# Nanobody variants against TonB

The target was the energy transducer TonB from Emticicia.

Target sequence: MKKLFCILTMTMFSVTIAFAQKTDKSKPVFEQVDQTPEYPGGMPAMFEFIGKNLKYPKAARDKNVQGKVLIKLTIEEDGRISETAIMQSLGFGCDEEVTRVVKAMPKWVPGKKGNELVRASMVLPIMFALERKSSK

Starting nanobody sequence: QWQLVESGGGLVQAGGSLRLSCTASGFTVSTYPNGWYRQTAGNEREWVAFIIWDDYTFYADSVKGRFTISRDNAKNTVYLQMNSLKPEDTAVYYCATHLWVGYRPISWGQGTPVTVSS

Computed backbone of the complex, before any changes:
């Protein structure tokens, strides 16, 4: 009785997870598009996300620093935020906090030029204001 | 204390225009985010338009190109210019002021009804 011993070396099934980082930095980034990139659910949803996640830096709170940070986002054809740039700084940890929150956003609806999805940029104002507690 | 008063609503034919006003008292309107919302019977309030700081304006897709939000800081007033009105724009329109941090509405007007007839 012959038993053929097959050593079946299990070939590792390489699950090719396509990490689709579709950032092609040779493609242009448009500041003006026919359809502006949009946070999922629109501006109220974006501001709700910011309001829930934005933390006042201790250094800024201790010095009563208030104002806006302007952050430029690059939104890819797949809705990823690939790049951020601070366009107007507030300092005291505020710029870093804005960057952290923006990078935590879900994918956006990408911009369009004509019928094509394009890389697009936009500038968001994020405000740091100390809420008035009872002044009484 | 903080008060918002809407005005300018009414009955208008489809294709017509209205300008809504929202006058603030007790605070300076330009230091906060301001928005317009609308509500039809049996539905939740729907965001329409938003103005923040120095001319950053945002619109719901359903009104882009037809509606324009603006403000007059000397009058402490936010406006909604509504053009090319459709029957679907029939609603009670509310203005609101929001906090920057925590982003929640802290003041609402009483609403101004708009009816667009075919």

Nothing here was measured in an experiment; the structures and binding effects were all computational predictions.

## Round 1: Y56N

We began in the binder's CDR2 with Y56N, at a tyrosine that rested against Leu70 and Pro125 on the target's strands. The result was a large predicted loss, so the starting design remained the current lead. The variant could not be placed reliably on the target. Probably a short, polar asparagine could not cover the nonpolar patch that the ring had covered.

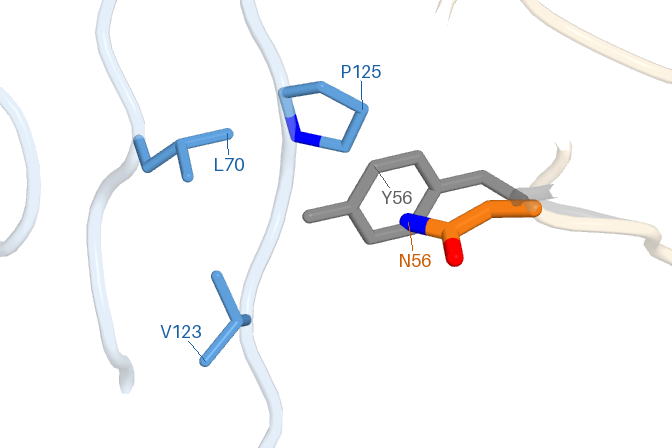
Y56N overlaid on the earlier pose, with the old side chain in gray, the new one in orange, and target Leu70, Val123 and Pro125 in blue. Here and below, any dashes link polar atoms that lie close in one sampled model; the description keeps to bonds found in a majority of the models.

## Round 2: W53L

In the same loop, W53L replaced a tryptophan that lay against the target's Lys68 and Met127. Predicted affinity rose, and this variant became the current lead.

Leucine kept both partners, which suggested that a smaller hydrophobic side chain was enough here. The binder's framework Asp61 also no longer sat close to the like-charged target Glu38, though the contacts did not establish whether that mattered.

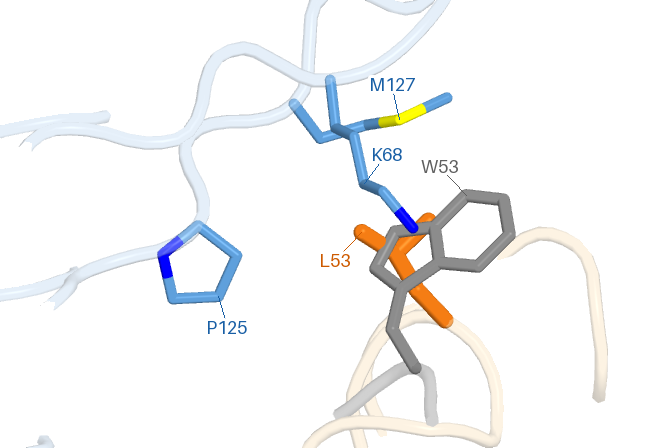
W53L beside target Lys68, Pro125 and Met127.

## Round 3: Y56K

Y56K took us back to binder Tyr56, which now touched target Lys68, Leu70 and Pro125. The swap was predicted to diminish binding sharply and was dropped. No dependable pose emerged. Lysine lacks the flat face of a ring, and it may also have brought a positive charge too near the target's Lys68.

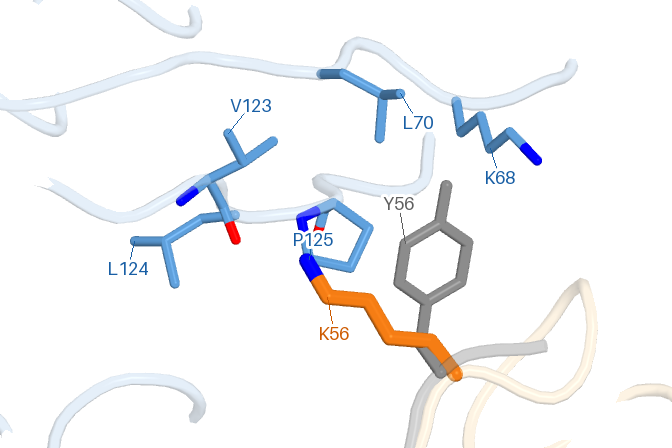
Y56K superimposed on the earlier pose, with target Lys68, Leu70, Val123, Leu124 and Pro125.

## Round 4: W100Y/Y103F

Next came a pair of swaps in CDR3, W100Y/Y103F. Binder Trp100 had contacted target Met127 and Ala129, while binder Tyr103 had met Phe47 and Gly51 on a target helix. Together they gave a predicted gain, and both joined W53L in the current lead.

The pose shifted. Tyr100 kept the tryptophan's partners and added packing and a backbone hydrogen bond with target Glu131. Its binder neighbours engaged that glutamate too, Leu99 by packing and Val101 by a backbone hydrogen bond. Phe103 retained only target Phe47, and binder Leu53 left target Lys68. A closer fit to the Glu131 loop was a plausible explanation, but neither swap could be credited alone.

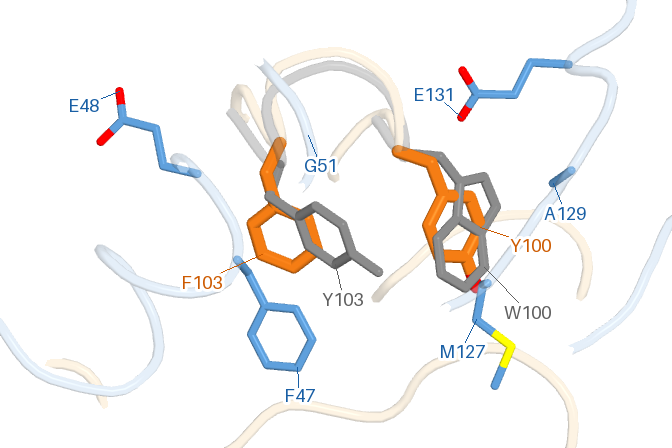
W100Y/Y103F among target Phe47, Glu48, Gly51, Met127, Ala129 and Glu131.

## Round 5: F58A

F58A removed a CDR2 ring that reached target Met43, Phe47 and Pro125. Predicted affinity fell steeply, and the current lead stood.

Alanine reached only Met43. As the pose shifted, binder Tyr56 picked up target Met43 and lost target Lys68. The phenylalanine had apparently filled a space between the target's helix and strand that a methyl group could not.

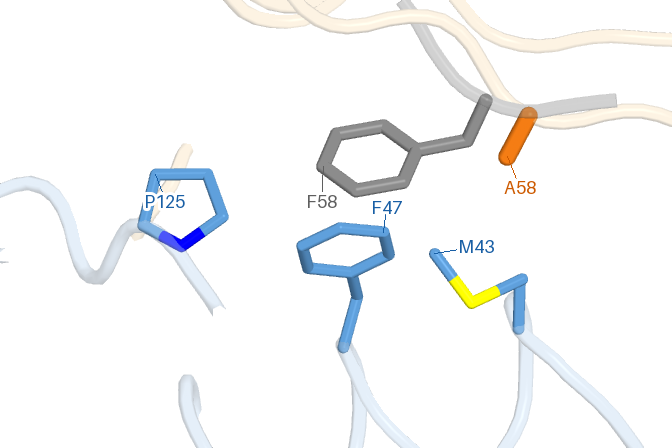
F58A with target Met43, Phe47 and Pro125.

## Round 6: F50A

What about the ring at binder position 50? F50A trimmed a CDR2 phenylalanine that sat against Pro44 and Phe47 on the target helix. The predicted effect was strongly negative, and the swap was set aside. The complex had no trustworthy arrangement, perhaps because alanine left a gap over that hydrophobic surface.

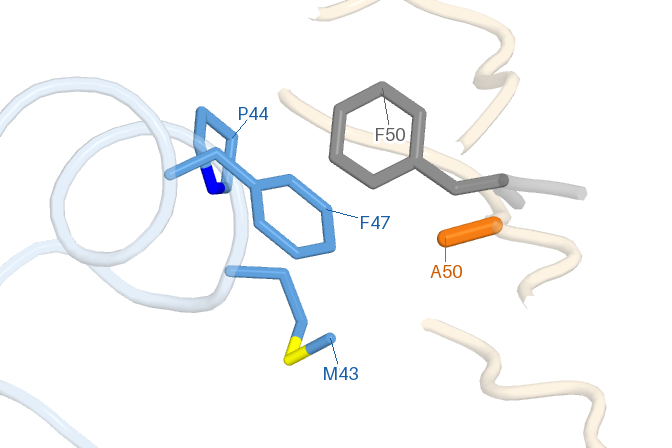
F50A near target Met43, Pro44 and Phe47.

## Round 7: Y100N

Y100N changed the CDR3 tyrosine that touched target Met127, Ala129 and Glu131 and made a backbone hydrogen bond to the last of these. It was expected to reduce affinity greatly, so tyrosine stayed.

Asparagine still met Met127 and Ala129 but lost both the packing and the bond with Glu131. Binder Ile52 also lost target Met127, while binder Leu53 regained target Lys68. The ring probably helped seat the loop where its backbone could bond.

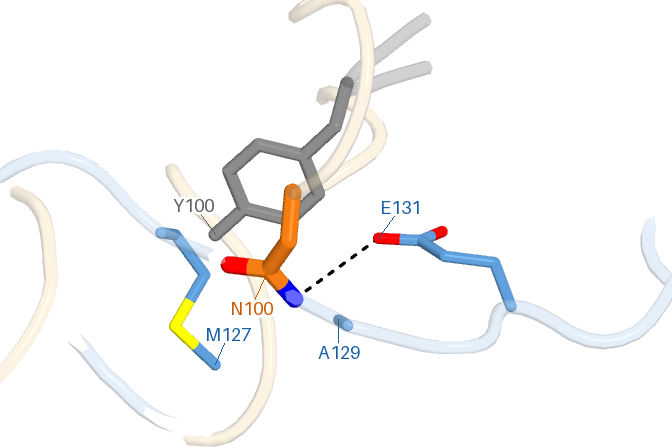
Y100N alongside target Met127, Ala129 and Glu131.

## Round 8: F50V

With F50V, a branched hydrophobic residue replaced the binder ring lying on target Pro44 and Phe47. This brought a large predicted loss and was not kept.

Valine made no lasting contact with the target. Binder Val101 lost its hydrogen bond to target Glu131, and binder Asp61 came near target Glu38 again. Taken with alanine, this suggested that position 50 needed reach as well as hydrophobicity.

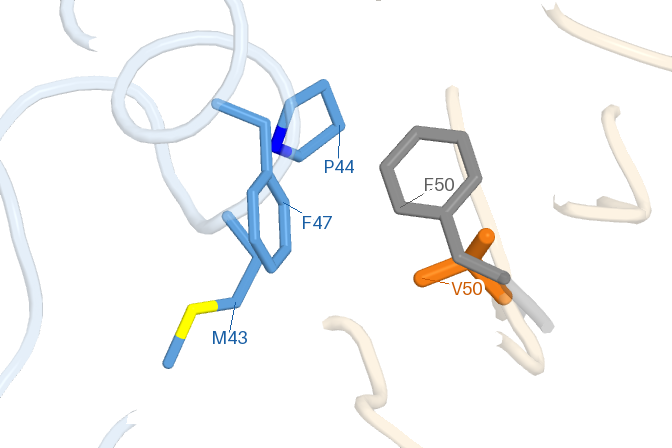
F50V with target Met43, Pro44 and Phe47.

## Round 9: V101P

V101P put proline at the CDR3 position where valine made a backbone hydrogen bond to target Glu131. Predicted affinity fell a long way, leaving the current lead unchanged.

Proline only grazed the target's Gly51, Leu54 and Ala129. The pose shifted, and binder Tyr100 lost its own hold on Glu131 as well. Added packing, of binder Ile52 on target Pro125 and binder Leu53 on target Lys68, did not compensate. Proline has no backbone amide hydrogen to donate and restricts a loop's shape, and either property could have been responsible.

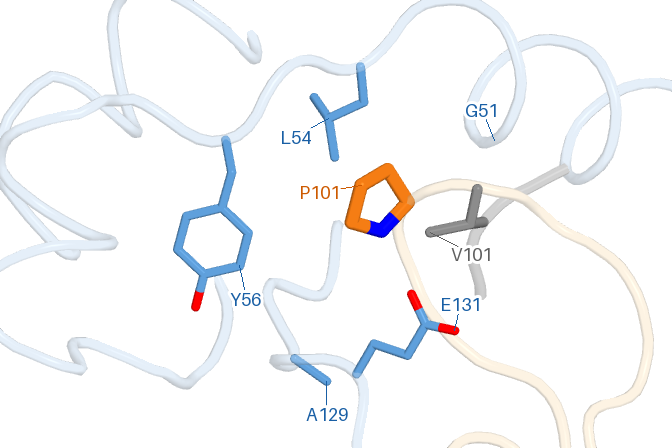
V101P with the target's Gly51, Leu54, Tyr56, Ala129 and Glu131.

## Round 10: F103S

Further along CDR3, F103S exchanged the ring touching target Phe47 for a small polar side chain. The swap was predicted to diminish binding severely and was discarded. No convincing pose was found, and the likely cause was the loss of ring-against-ring packing at the helix.

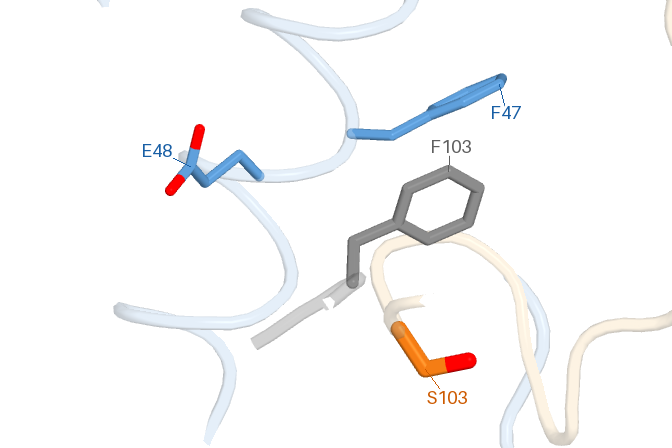
F103S beside target Phe47 and Glu48.

## Round 11: F103R

F103R put a long, positively charged side chain in place of that same binder ring on target Phe47. Here the predicted effect was heavily negative, and phenylalanine remained. The binder's placement was uncertain. Arginine could in principle pair with the nearby target Glu48, but that possibility seemed a poor substitute for aromatic packing.

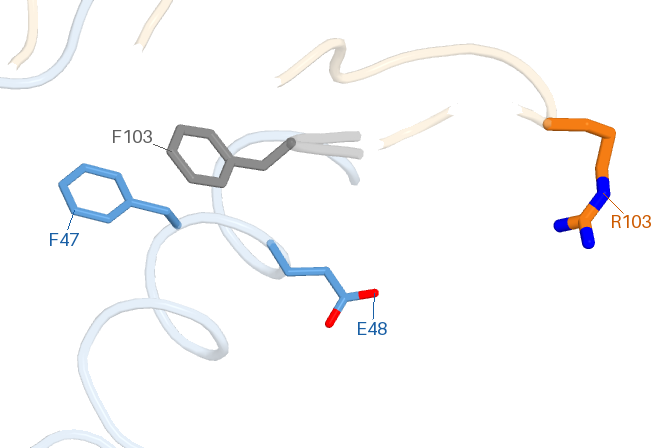
F103R laid over the earlier pose, with target Phe47 and Glu48.

## Round 12: F50R/Y56Q

F50R/Y56Q altered two CDR2 rings at once. Binder Phe50 had touched target Pro44 and Phe47, and binder Tyr56 had spanned target Lys68, Leu70, Pro125 and Met127. The pair produced a large predicted loss, and neither swap was carried forward.

There was no reliable pose to inspect. Flexible polar side chains probably suited these largely nonpolar patches badly, although the two effects could not be separated.

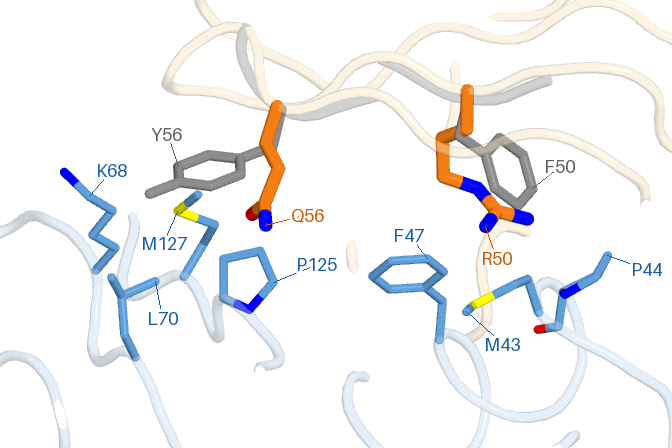
F50R/Y56Q overlaid on the earlier pose, with target Met43, Pro44, Phe47, Lys68, Leu70, Pro125 and Met127.

## Round 13: Y56L/F103Y

In Y56L/F103Y, leucine replaced the binder tyrosine on target Lys68, Leu70, Pro125 and Met127, while the binder ring on target Phe47 regained its hydroxyl. The combination was expected to reduce affinity markedly, and the current lead held.

The modelling did not settle on a clear complex. Since Tyr103 had been compatible with a defined pose in the starting design, suspicion fell more on Leu56, which is hydrophobic but lacks tyrosine's ring and hydroxyl. This round did not isolate it, however.

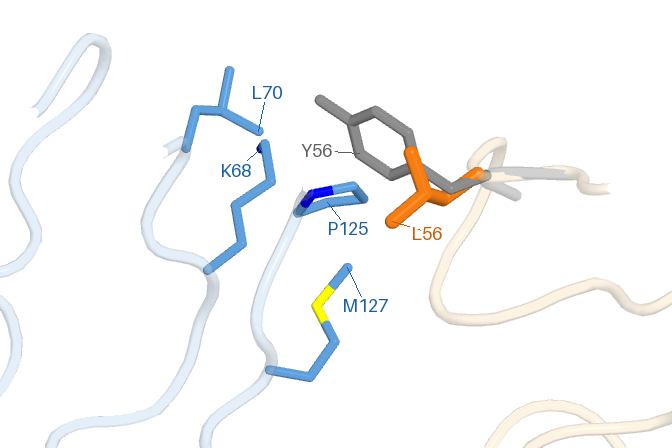
The Y56L swap superimposed on the earlier pose, with target Lys68, Leu70, Pro125 and Met127.

## Round 14: F58D

F58D introduced an acid where the binder's phenylalanine contacted target Met43, Phe47 and Pro125. Predicted affinity fell sharply, so the swap was rejected. The variant had no well-defined pose. Burying a carboxylate among nonpolar side chains is costly, and that probably compounded the loss of the ring.

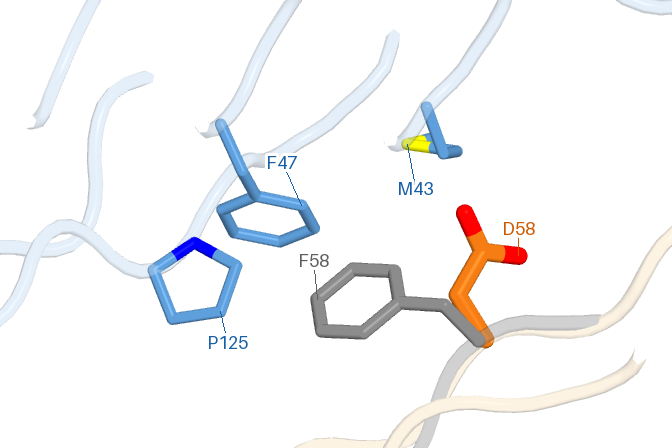
F58D laid onto the earlier pose, near target Met43, Phe47 and Pro125.

## Round 15: D54Y

D54Y went from acid to ring, at a CDR2 aspartate that formed a salt bridge with target Lys68. A large predicted loss followed, and aspartate was retained.

The binder adopted a different pose, with Tyr54 against target Leu70 and Val123. The salt bridge may have helped set the position of CDR2 on the strands, a job that new hydrophobic contact did not replace.

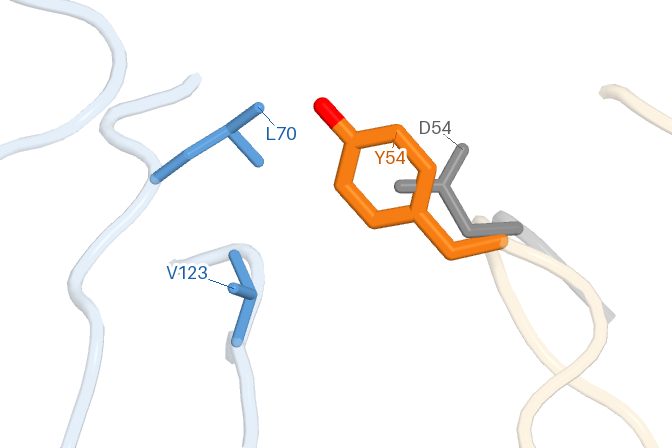
D54Y with target Leu70 and Val123, the old binder overlaid on the new pose.

## Round 16: F103I

F103I kept binder position 103 hydrophobic while replacing the ring that met target Phe47. The predicted effect was strongly negative, and the current lead stayed as it was. No credible placement emerged. After serine, arginine and now isoleucine, the simplest reading was that this site preferred a flat aromatic face.

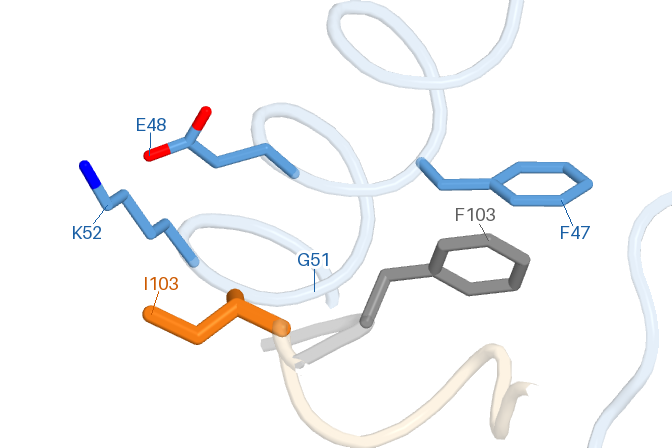
F103I among target Phe47, Glu48, Gly51 and Lys52.

## Round 17: Y100G

Y100G removed the side chain of binder Tyr100, which lay against target Met127, Ala129 and Glu131 and had a backbone hydrogen bond to Glu131. This was predicted to diminish binding greatly and was not adopted.

Glycine held no consistent contact, and the pose shifted. The changes reached CDR2, where binder Phe50 lost target Pro44 and binder Asp54 and Tyr56 both lost target Lys68. Lost packing and a more flexible CDR3 probably unsettled the wider interface.

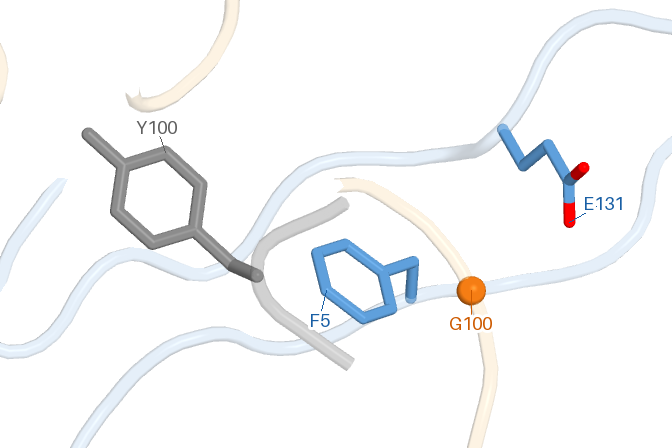
Y100G with target Phe5 and Glu131, the old binder superimposed on the new pose.

## Round 18: F58Y

F58Y added a hydroxyl to the CDR2 ring that touched target Met43, Phe47 and Pro125. The swap was expected to enhance affinity, and it entered the current lead.

Tyrosine kept Met43 and Phe47 but no longer touched Pro125, and binder Asp61 again approached target Glu38. Keeping the ring probably explained why it was tolerated where alanine and aspartate were not. The contacts did not explain the gain itself.

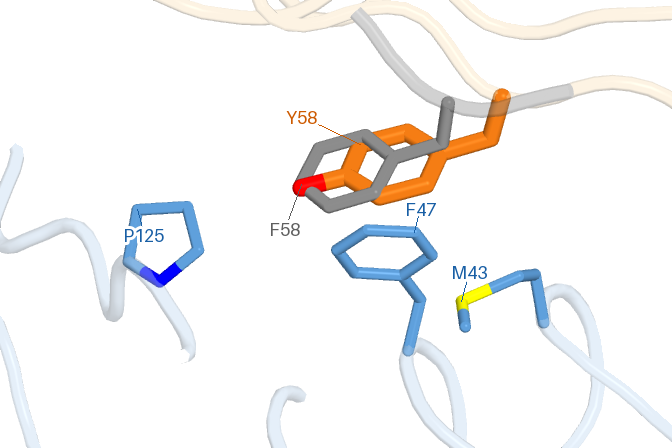
F58Y beside target Met43, Phe47 and Pro125.

## What the predictions favored

The best design overall carried W53L/F58Y/W100Y/Y103F. It showed a large predicted gain over the start, and its interface was modelled with confidence.

Final nanobody sequence: QWQLVESGGGLVQAGGSLRLSCTASGFTVSTYPNGWYRQTAGNEREWVAFIILDDYTYYADSVKGRFTISRDNAKNTVYLQMNSLKPEDTAVYYCATHLYVGFRPISWGQGTPVTVSS

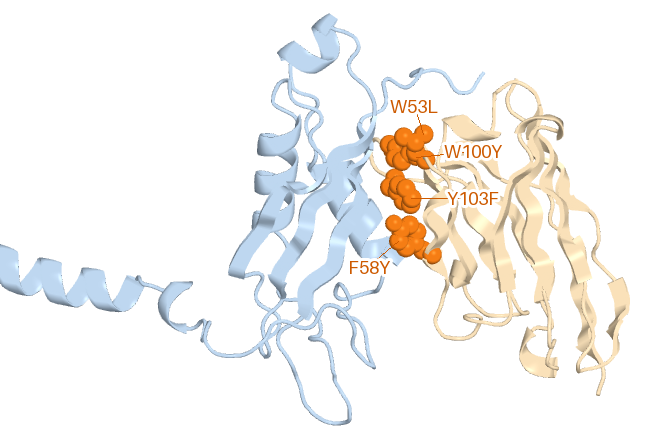
The whole final complex, with the target in pale blue, the binder in pale orange and the side chains of W53L/F58Y/W100Y/Y103F as orange spheres.

So what did this target want from a binder? Above all, the predictions favored aromatic rings around its helical Phe47: phenylalanine at binder positions 50 and 103, and tyrosine ahead of phenylalanine at 58. The binder's Trp47 and Ile52 also lay against that helix, though neither was varied.

On the target's strands, they favored binder Tyr56 across Lys68, Pro125 and Met127, with binder Asp54 supplying a salt bridge to Lys68. Bigger was not always better, since leucine outranked tryptophan at binder position 53. At the target's Glu131 loop, the preferred arrangement had binder Tyr100 packing against it and both Tyr100 and Val101 making backbone hydrogen bonds.

The changes to avoid, by these predictions, were small, charged or other nonaromatic replacements for the binder's rings at 50, 56, 58, 100 and 103, proline at 101, and trading the acid at 54 for a bulky ring.